# Side-chain substitutions in a minibinder against a Sporolactobacillus lipoprotein

A loop histidine marked one end of the binding site on the target, a lipoprotein from Sporolactobacillus. From there, an exposed strand ran through a stretch of alanines and valines to an aspartate. The binder was a 74-residue miniprotein.

Target sequence: MNKIGFLLLCLLLLTMTGCSSEQEPPDAMVKVNHSQVETGKGTYEWRYGFFYHNAVVADASSPSKIAKRMETQPVTTGDKAIISFSDQSHPKLTAHIWRNEKEGTELPIRQNQLALPRKAGSYVILLHAKWVRGNSYYAFSVKVSN

Starting binder sequence: NVLEEAARVNIRLRKDGDIVTIDIDLEDKKGNPFSFILRYDKEKDETVLRASEGASQKRVRDMVRLVEELQKQQ

This is the structural model for those sequences.
């Protein structure tokens, strides 16, 4: 195998990676006071493939069930969560307390900073991220103490 | 592939004009059900794979790869 043939193979592999990469939305990474919060990917819709003619719609367990499989992060009233994604993207974010199997109070987000509930208690947080190519839900659990 | 790893497989094909739909109902070896619906719209040249909540992320990835492989055989 000559050097030109090897280089073309490497270039082809890079294009295949770029064309076929990320057939699902990225993972959400959530931190509070430099501690990683265990976060689960929920329901998503994601376009992929040549000219985004393919889509996958993945149903998931409810946010409550997802959060039950996660460790509950202890936090203090007034703490904020810093949200980032494994692909370093910057989707549009919204967040709600998940209560009674539906979206409850919306939590403020400024850029990538999420204001956690201020009242002491245990909460399931539903995060929704939207890109041009799709959207995904994520769930995590916090216990807010004074 | 995800079909070969299943203990039970039921596949149904439906065609309505330019829409082809494949319903794939599966059980793993522990008897847990999971399913996929593959829909192709010929007019728009769009393929949508829907996965049930019983399908793990690994099974969804495996099915997406299988769909892409089948598309290459076209």
């Amino acid at each position: 195998m000559n050097k030109i043939g090897f280089l073309l193979l490497c270039l082809l592999l890079l294009t295949m990676t770029g064309c076929s990469s990320e057939q699902e939305p990225p993972d959400a990474m959530v931190k509070v006071n430099h501690s990683q919060v265990e976060t689960g990917k929920g329901t998503y819709e994601w376009r992929y493939g040549f000219f985004y003619h393919n889509a996958v719609v993945a149903d998931a367990s409810s946010p409550s069930k997802i959060a039950k499989r996660m460790e509950t992060q202890p936090v203090t009233t007034g703490d904020k969560a810093i949200i980032s994604f494994s692909d370093q993207s910057h989707p549009k974010l919204t967040a709600h307390i998940w209560r009674n199997e539906k979206e409850g109070t919306e939590l403020p987000i400024r850029q990538n900073q999420l204001a956690l509930p201020r009242k002491a208690g245990s909460y399931v947080i539903l995060l929704h991220a939207k890109w041009v190519r799709g959207n995904s839900y994520y769930a995590f659990s916090v216990k807010v103490s004074n | 592939n995800v079909l070969e790893e299943a203990a039970r497989v039921n596949i149904r094909l439906r065609k309505d004009g330019d829409i082809v739909t494949i319903d794939i109902d599966l059980e793993d070896k522990k008897g847990n059900p999971f399913s996929f619906i593959l829909r192709y719209d010929k007019e728009k040249d769009e393929t949508v794979l829907r996965a049930s909540e019983g399908a793990s992320q690994k099974r969804v990835r495996d099915m997406v790869r299988l769909v892409e492989e089948l598309q290459k055989q076209q």

All structures and binding effects described here were computed, so they represent plausible estimates from a model and not measurements.

In the starting complex, the binder's fourth strand paired with the target through backbone hydrogen bonds: T47 with target H53 and A55, L49 with target A55 and V57, and A51 with target V57 and D59. The binder's helix lay alongside, reaching target Q23, E24, Y48, N54 and V56. Each step modified the best design so far, termed the current lead, and was compared with it. All substitutions were in the binder.

## The ends of the strand and helix

Predicted binding after E46A/E53Q deteriorated sharply. Strand residue E46 had only grazed target H53, whereas E53, in the loop after the strand, had rested against target D59 and A60. The variant had no reliable pose, and the effects of the two lost carboxylates could not be separated. The starting design remained the current lead.

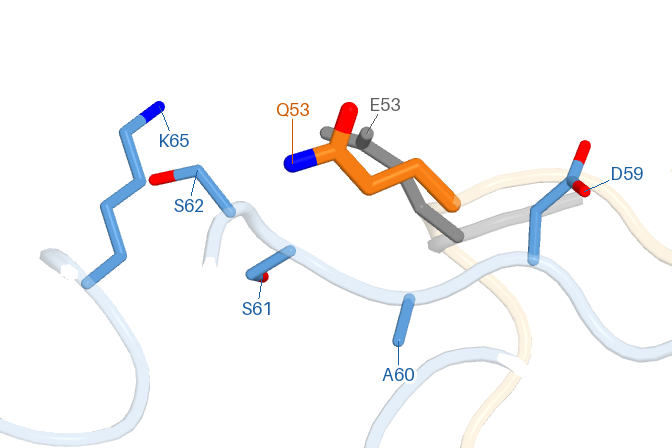
E53Q overlaid on the earlier pose near target D59, A60, S61, S62 and K65, with the old side chain gray, the new one orange and target residues blue. Here and below, any dashes link polar atoms that lie close in one sampled model; only those that persist from model to model count as bonds in the text.

The Q71V variant was predicted to be a much worse binder than the current lead and was discarded. Q71, near the end of the helix, had formed a hydrogen bond with target N54. Valine is shorter and has no polar side-chain group, so the loss of that bond may explain why no dependable complex emerged.

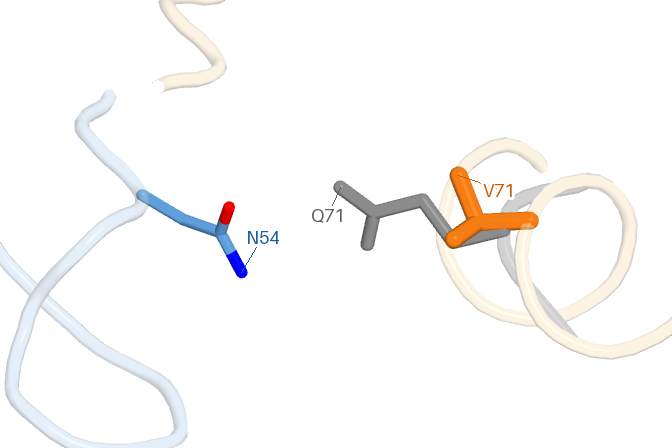
Q71V beside target N54.

For the E43K variant, computed affinity stayed about level. Neither side chain at this loop position made a lasting contact with the target, which probably left the interface indifferent to the charge reversal. The substitution was not retained.

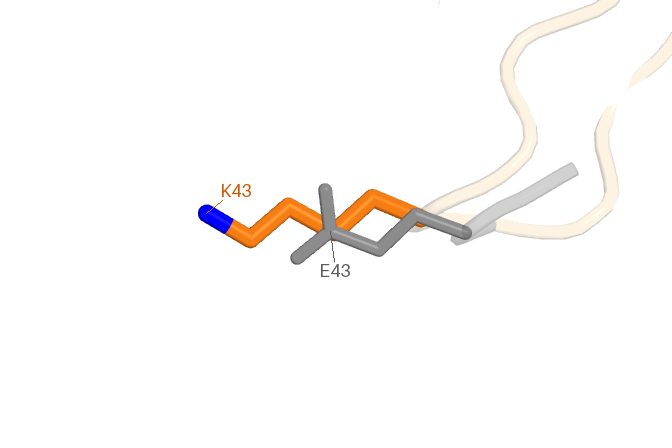
E43K, with no target residue close enough to be drawn.

## The paired strand and its neighbors

The next step examined V48R/E53R, which greatly diminished modelled binding. V48 had packed against target A55, and binder E53 against target D59 and A60. Arginine is a long, charged replacement for a compact nonpolar contact, and at position 53 it may also have been repelled by nearby target K65. With no reliable pose, neither explanation could be confirmed, and the pair was dropped.

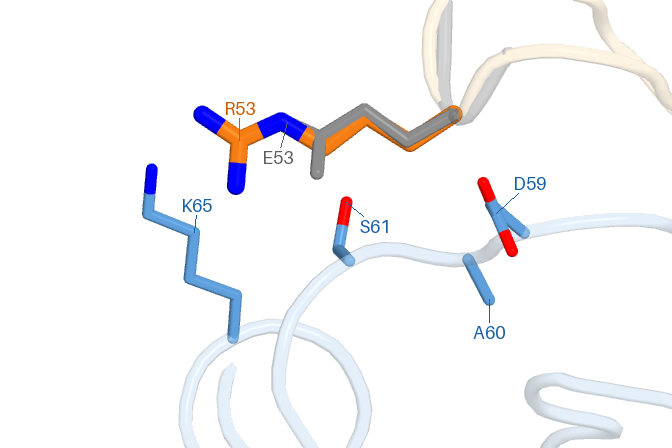
E53R near target D59, A60, S61 and K65.

Predicted binding after S52F/V60T improved greatly, and this variant became the current lead. Loop position 52 made only marginal contact with target D59, whether it held serine or phenylalanine. In the helix, T60 brushed target Y44 and V56 as valine had, and also grazed target A58, against which binder A51 now packed. The strand may have settled more closely, but these small changes did not account for so large a gain or show which substitution caused it.

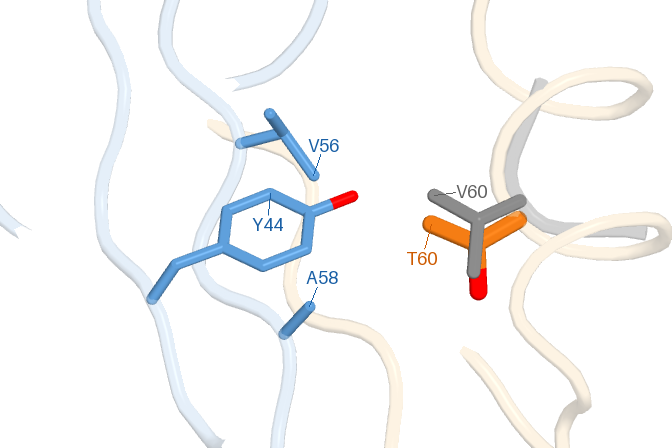
V60T near target Y44, V56 and A58.

Tested on this new background, the E43K variant was predicted to be about as good a binder as the current lead. The position again had no persistent contact with the target, and glutamate was kept.

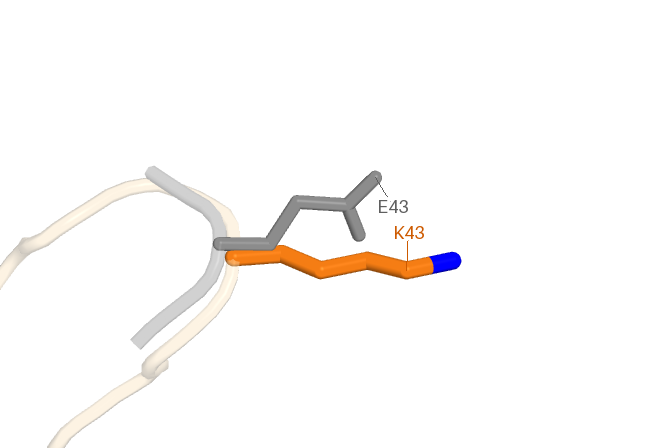
E43K in its loop, with no target residue within drawing range.

For the R50H variant, computed affinity fell. On the strand, R50 had formed a salt bridge with target D59. Histidine hydrogen-bonded to that aspartate and packed against it and target V57, but it is shorter and mostly uncharged at neutral pH. The ion pair therefore appeared to be worth more than the contacts that replaced it, and arginine stayed.

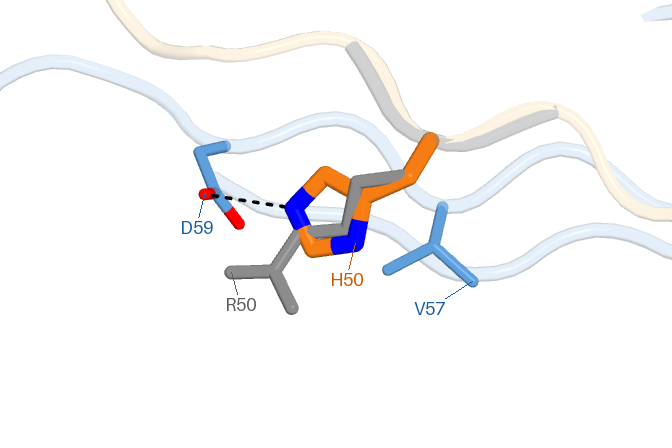
R50H beside target V57 and D59.

The A51H/R65S pair strongly diminished modelled binding and was set aside. A51 had made backbone bonds to target V57 and D59, with its methyl group against target A58, while helix residue R65 had only skimmed target Q23. An imidazole ring could have crowded the closely paired strands, although the variant gave no trustworthy pose and R65S may have contributed.

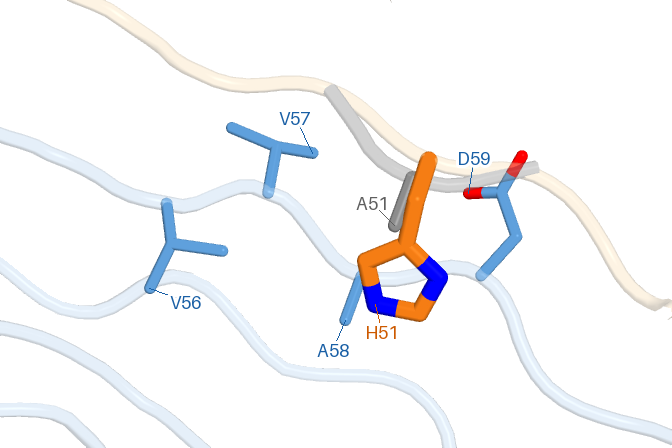
A51H overlaid on the earlier pose, with target V56, V57, A58 and D59.

Predicted binding after V48F/Q57W deteriorated markedly. Binder Q57, in the helix, had packed against target K41 and hydrogen-bonded to its backbone. Tryptophan kept both interactions and also reached target G42, Y44, A58 and A60. F48 lay against target V57 instead of A55, binder L49 gained contact with target V56, and the pose shifted. The large rings may have added surface at the expense of the original fit, and neither was carried forward.

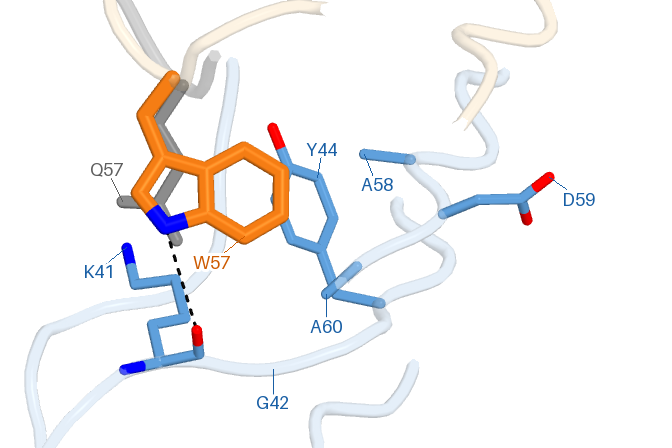
Q57W with the old binder overlaid on the new pose, near target K41, G42, Y44, A58, D59 and A60.

## The histidine and the helix face

The E46L variant was predicted to be a better binder than the current lead and replaced it. Where glutamate had hardly met target H53, leucine packed against it. A nonpolar side chain can cover an imidazole ring without the cost of stripping water from a charge, which plausibly outweighed the loss of a backbone hydrogen bond between binder D45 and the same histidine.

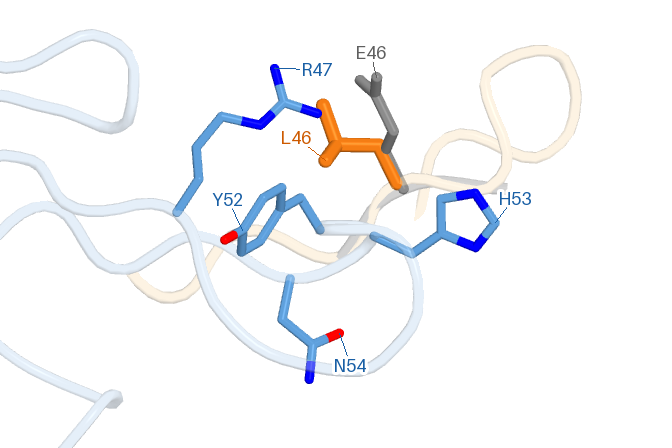
E46L near target R47, Y52, H53 and N54.

For the E53L/E68R variant, computed affinity fell steeply, and the current lead was unchanged. Binder E53 had packed against target A60 and S61 and hydrogen-bonded to the serine, which a leucine side chain cannot do. Helix residue E68 had hydrogen-bonded to target Q23 and lain against target Y48. The variant could not be placed reliably, so the cost of each substitution remained unknown.

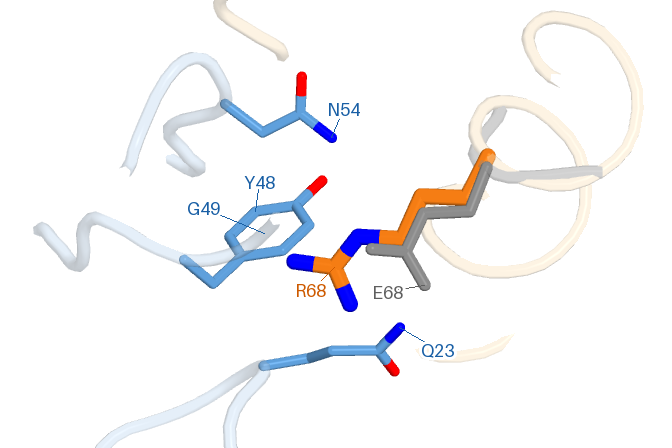
E68R overlaid on the earlier pose, near target Q23, Y48, G49 and N54.

The T60V/E68G pair enhanced modelled binding and gave the next current lead. The restored valine grazed target Y44, V56 and A58 just as threonine had, while glycine gave up the contacts of E68 with target Q23 and Y48. The contacts did not explain the gain, particularly as glycine usually destabilizes helices. The result did indicate that neither T60 nor E68 was essential.

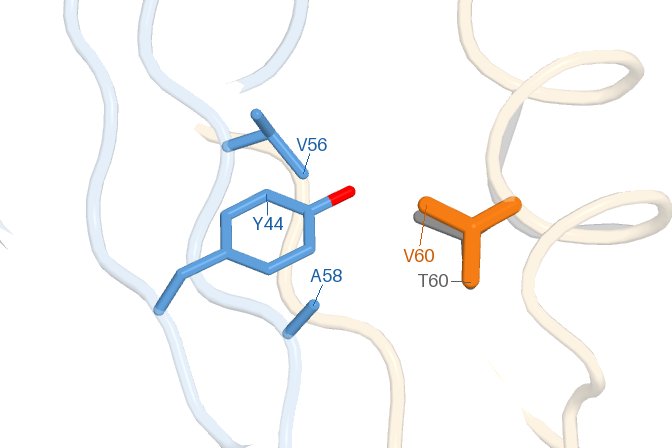
T60V beside target Y44, V56 and A58.

## The backbone pairing

Predicted binding after L49P/Q71E deteriorated severely, and the variant, which had no credible pose, was dropped. L49 had been the center of the pairing, bonded to the backbone of target A55 and V57. Proline lacks the amide hydrogen that such pairing uses. Q71E also removed the side-chain donor from the partner of target N54, so either substitution could have been harmful.

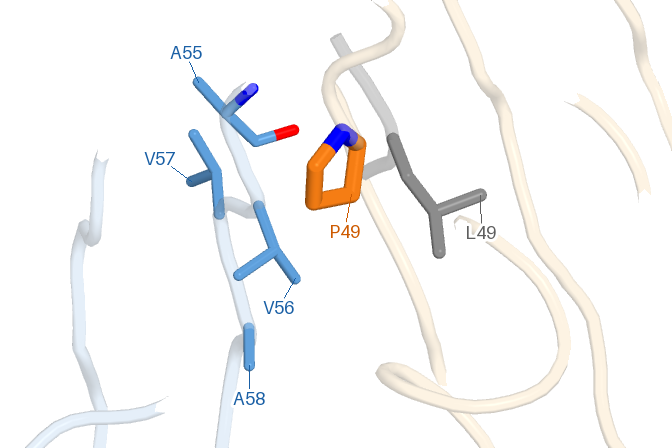
L49P overlaid on the earlier pose, along target A55, V56, V57 and A58.

The L49E/R61P variant was predicted to be a far worse binder than the current lead and was not kept. Glutamate could in principle preserve the backbone bonds of L49, but would bring a charge close to nonpolar target V56. Proline removed the salt bridge from R61 to target E24 and probably distorted the helix. No reliable pose was available to distinguish these effects.

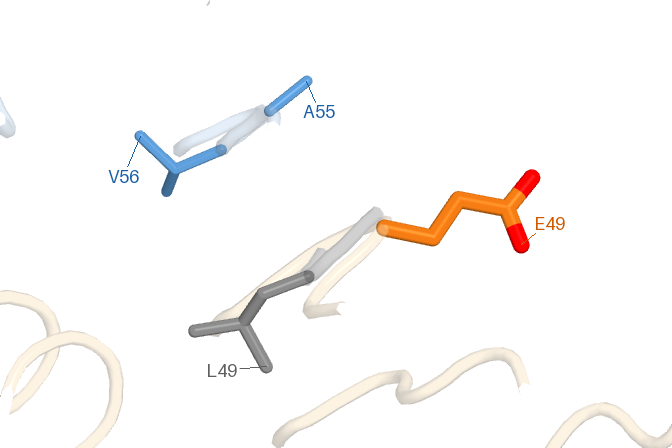
L49E overlaid on the earlier pose, beside target A55 and V56.

For the T47Q/V48M variant, computed affinity dropped sharply, leaving the current lead in place. T47 had paired with target H53 and A55, and V48 had packed against the latter. Both are β-branched residues that favor an extended backbone. Their longer, more flexible replacements may have loosened the strand, and no convincing complex was obtained.

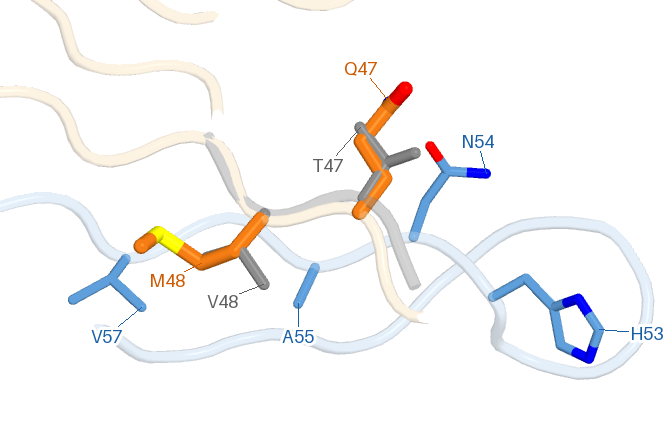
T47Q/V48M overlaid on the earlier pose, with target H53, N54, A55 and V57.

The following step examined D18Y/T47P, which greatly diminished modelled binding and was discarded. Loop position 18 had no stable target contact with either residue. P47 kept the backbone bond to target A55 but lost the one to target H53, consistent with its missing amide hydrogen. The pose shifted, and binder D45 lost its hydrogen bond to target H53, while binder Q57 parted from target K41. A new salt bridge between binder K44 and target E45 evidently did not compensate.

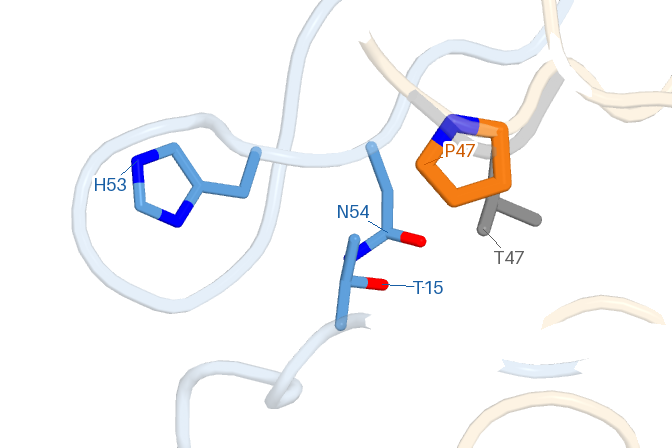
T47P with the old binder overlaid on the new pose, near target T15, H53 and N54.

## The polar contacts around the strand

Predicted binding after D45L/R61E deteriorated greatly, and the pair was rejected. D45 had both hydrogen-bonded to and packed against target H53, and a leucine side chain could offer only packing. R61E put a negative charge opposite target E24, likely turning attraction into repulsion. The pose was too uncertain to apportion the loss.

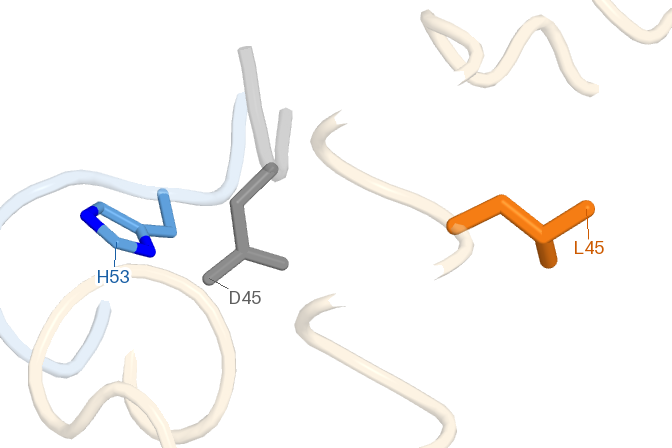
D45L overlaid on the earlier pose, beside target H53.

The E53F variant was predicted to be a worse binder than the current lead and was not adopted. Phenylalanine still packed against target A60 but lost the contact that glutamate had made with target S61. The aromatic ring seemed a poorer match for a site bordered by serine, aspartate and lysine.

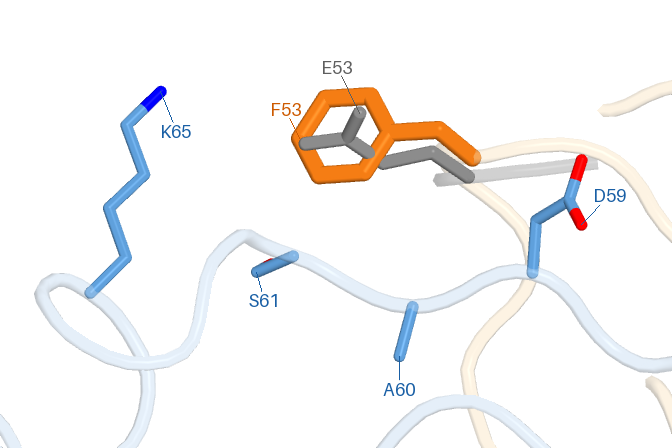
E53F near target D59, A60, S61 and K65.

For the L49F/R61A variant, computed affinity fell steeply, and the current lead was retained. Phenylalanine added bulk where L49 had paired with target A55 and V57, and alanine could not preserve the salt bridge with target E24. No dependable pose emerged. Positions 49 and 61 had never been changed alone, so their individual importance remained an inference.

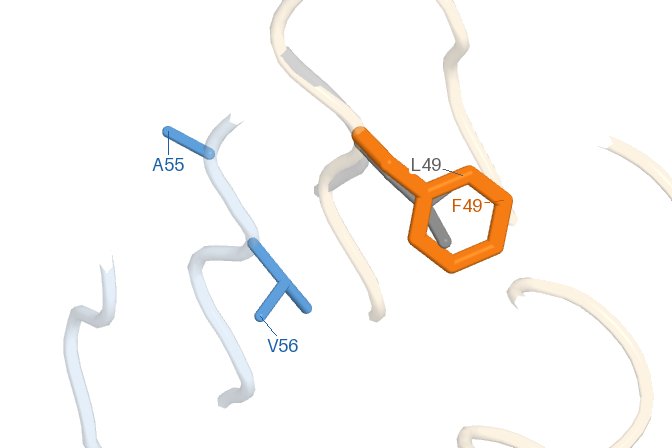
L49F overlaid on the earlier pose, next to target A55 and V56.

## The assembled interface

The best design overall was the one obtained with T60V/E68G. Because position 60 had returned to valine, it differed from the start by E46L/S52F/E68G. It was predicted to bind far better than the starting design, with a confidently modelled interface.

Final binder sequence: NVLEEAARVNIRLRKDGDIVTIDIDLEDKKGNPFSFILRYDKEKDLTVLRAFEGASQKRVRDMVRLVGELQKQQ

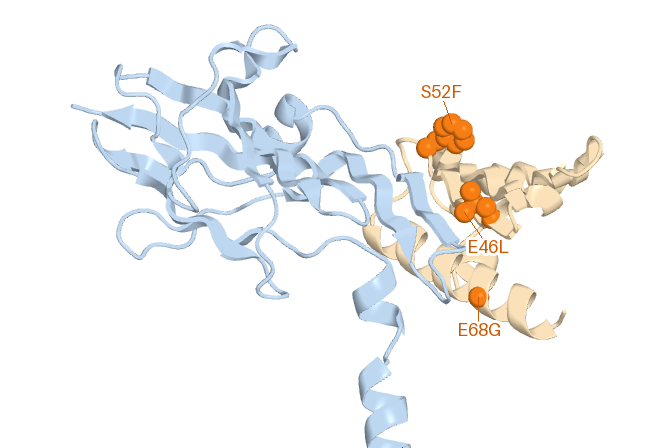
The final complex, with the target pale blue, the binder pale orange and side chains that differ from the start shown as orange spheres.

## What the target wants from a binder

The predictions favored an unbroken strand, with binder T47, L49 and A51 paired to the backbone of target H53, A55, V57 and D59. The preferred side chains were β-branched at 47 and 48, aliphatic at 49 and small at 51, although this evidence came from paired substitutions. Single substitutions supported leucine at 46 against target H53, arginine at 50 opposite target D59, glutamate over phenylalanine at 53, and glutamine over valine at 71 beside target N54.

The best model also retained binder D45 at target H53, Q57 at target K41, R61 at target E24, and V64 against target Q23, Y48 and V56, though V64 was never varied. F52 and G68 each arrived in a favorable pair, without a clear structural explanation, and position 43 accepted either charge.

The predictions argued against proline in the paired strand or at 61, bulky replacements at 48, 49, 51 and 57, and loss of the salt bridges to target D59 and E24. Additional contacts were not enough when they came with a shifted pose.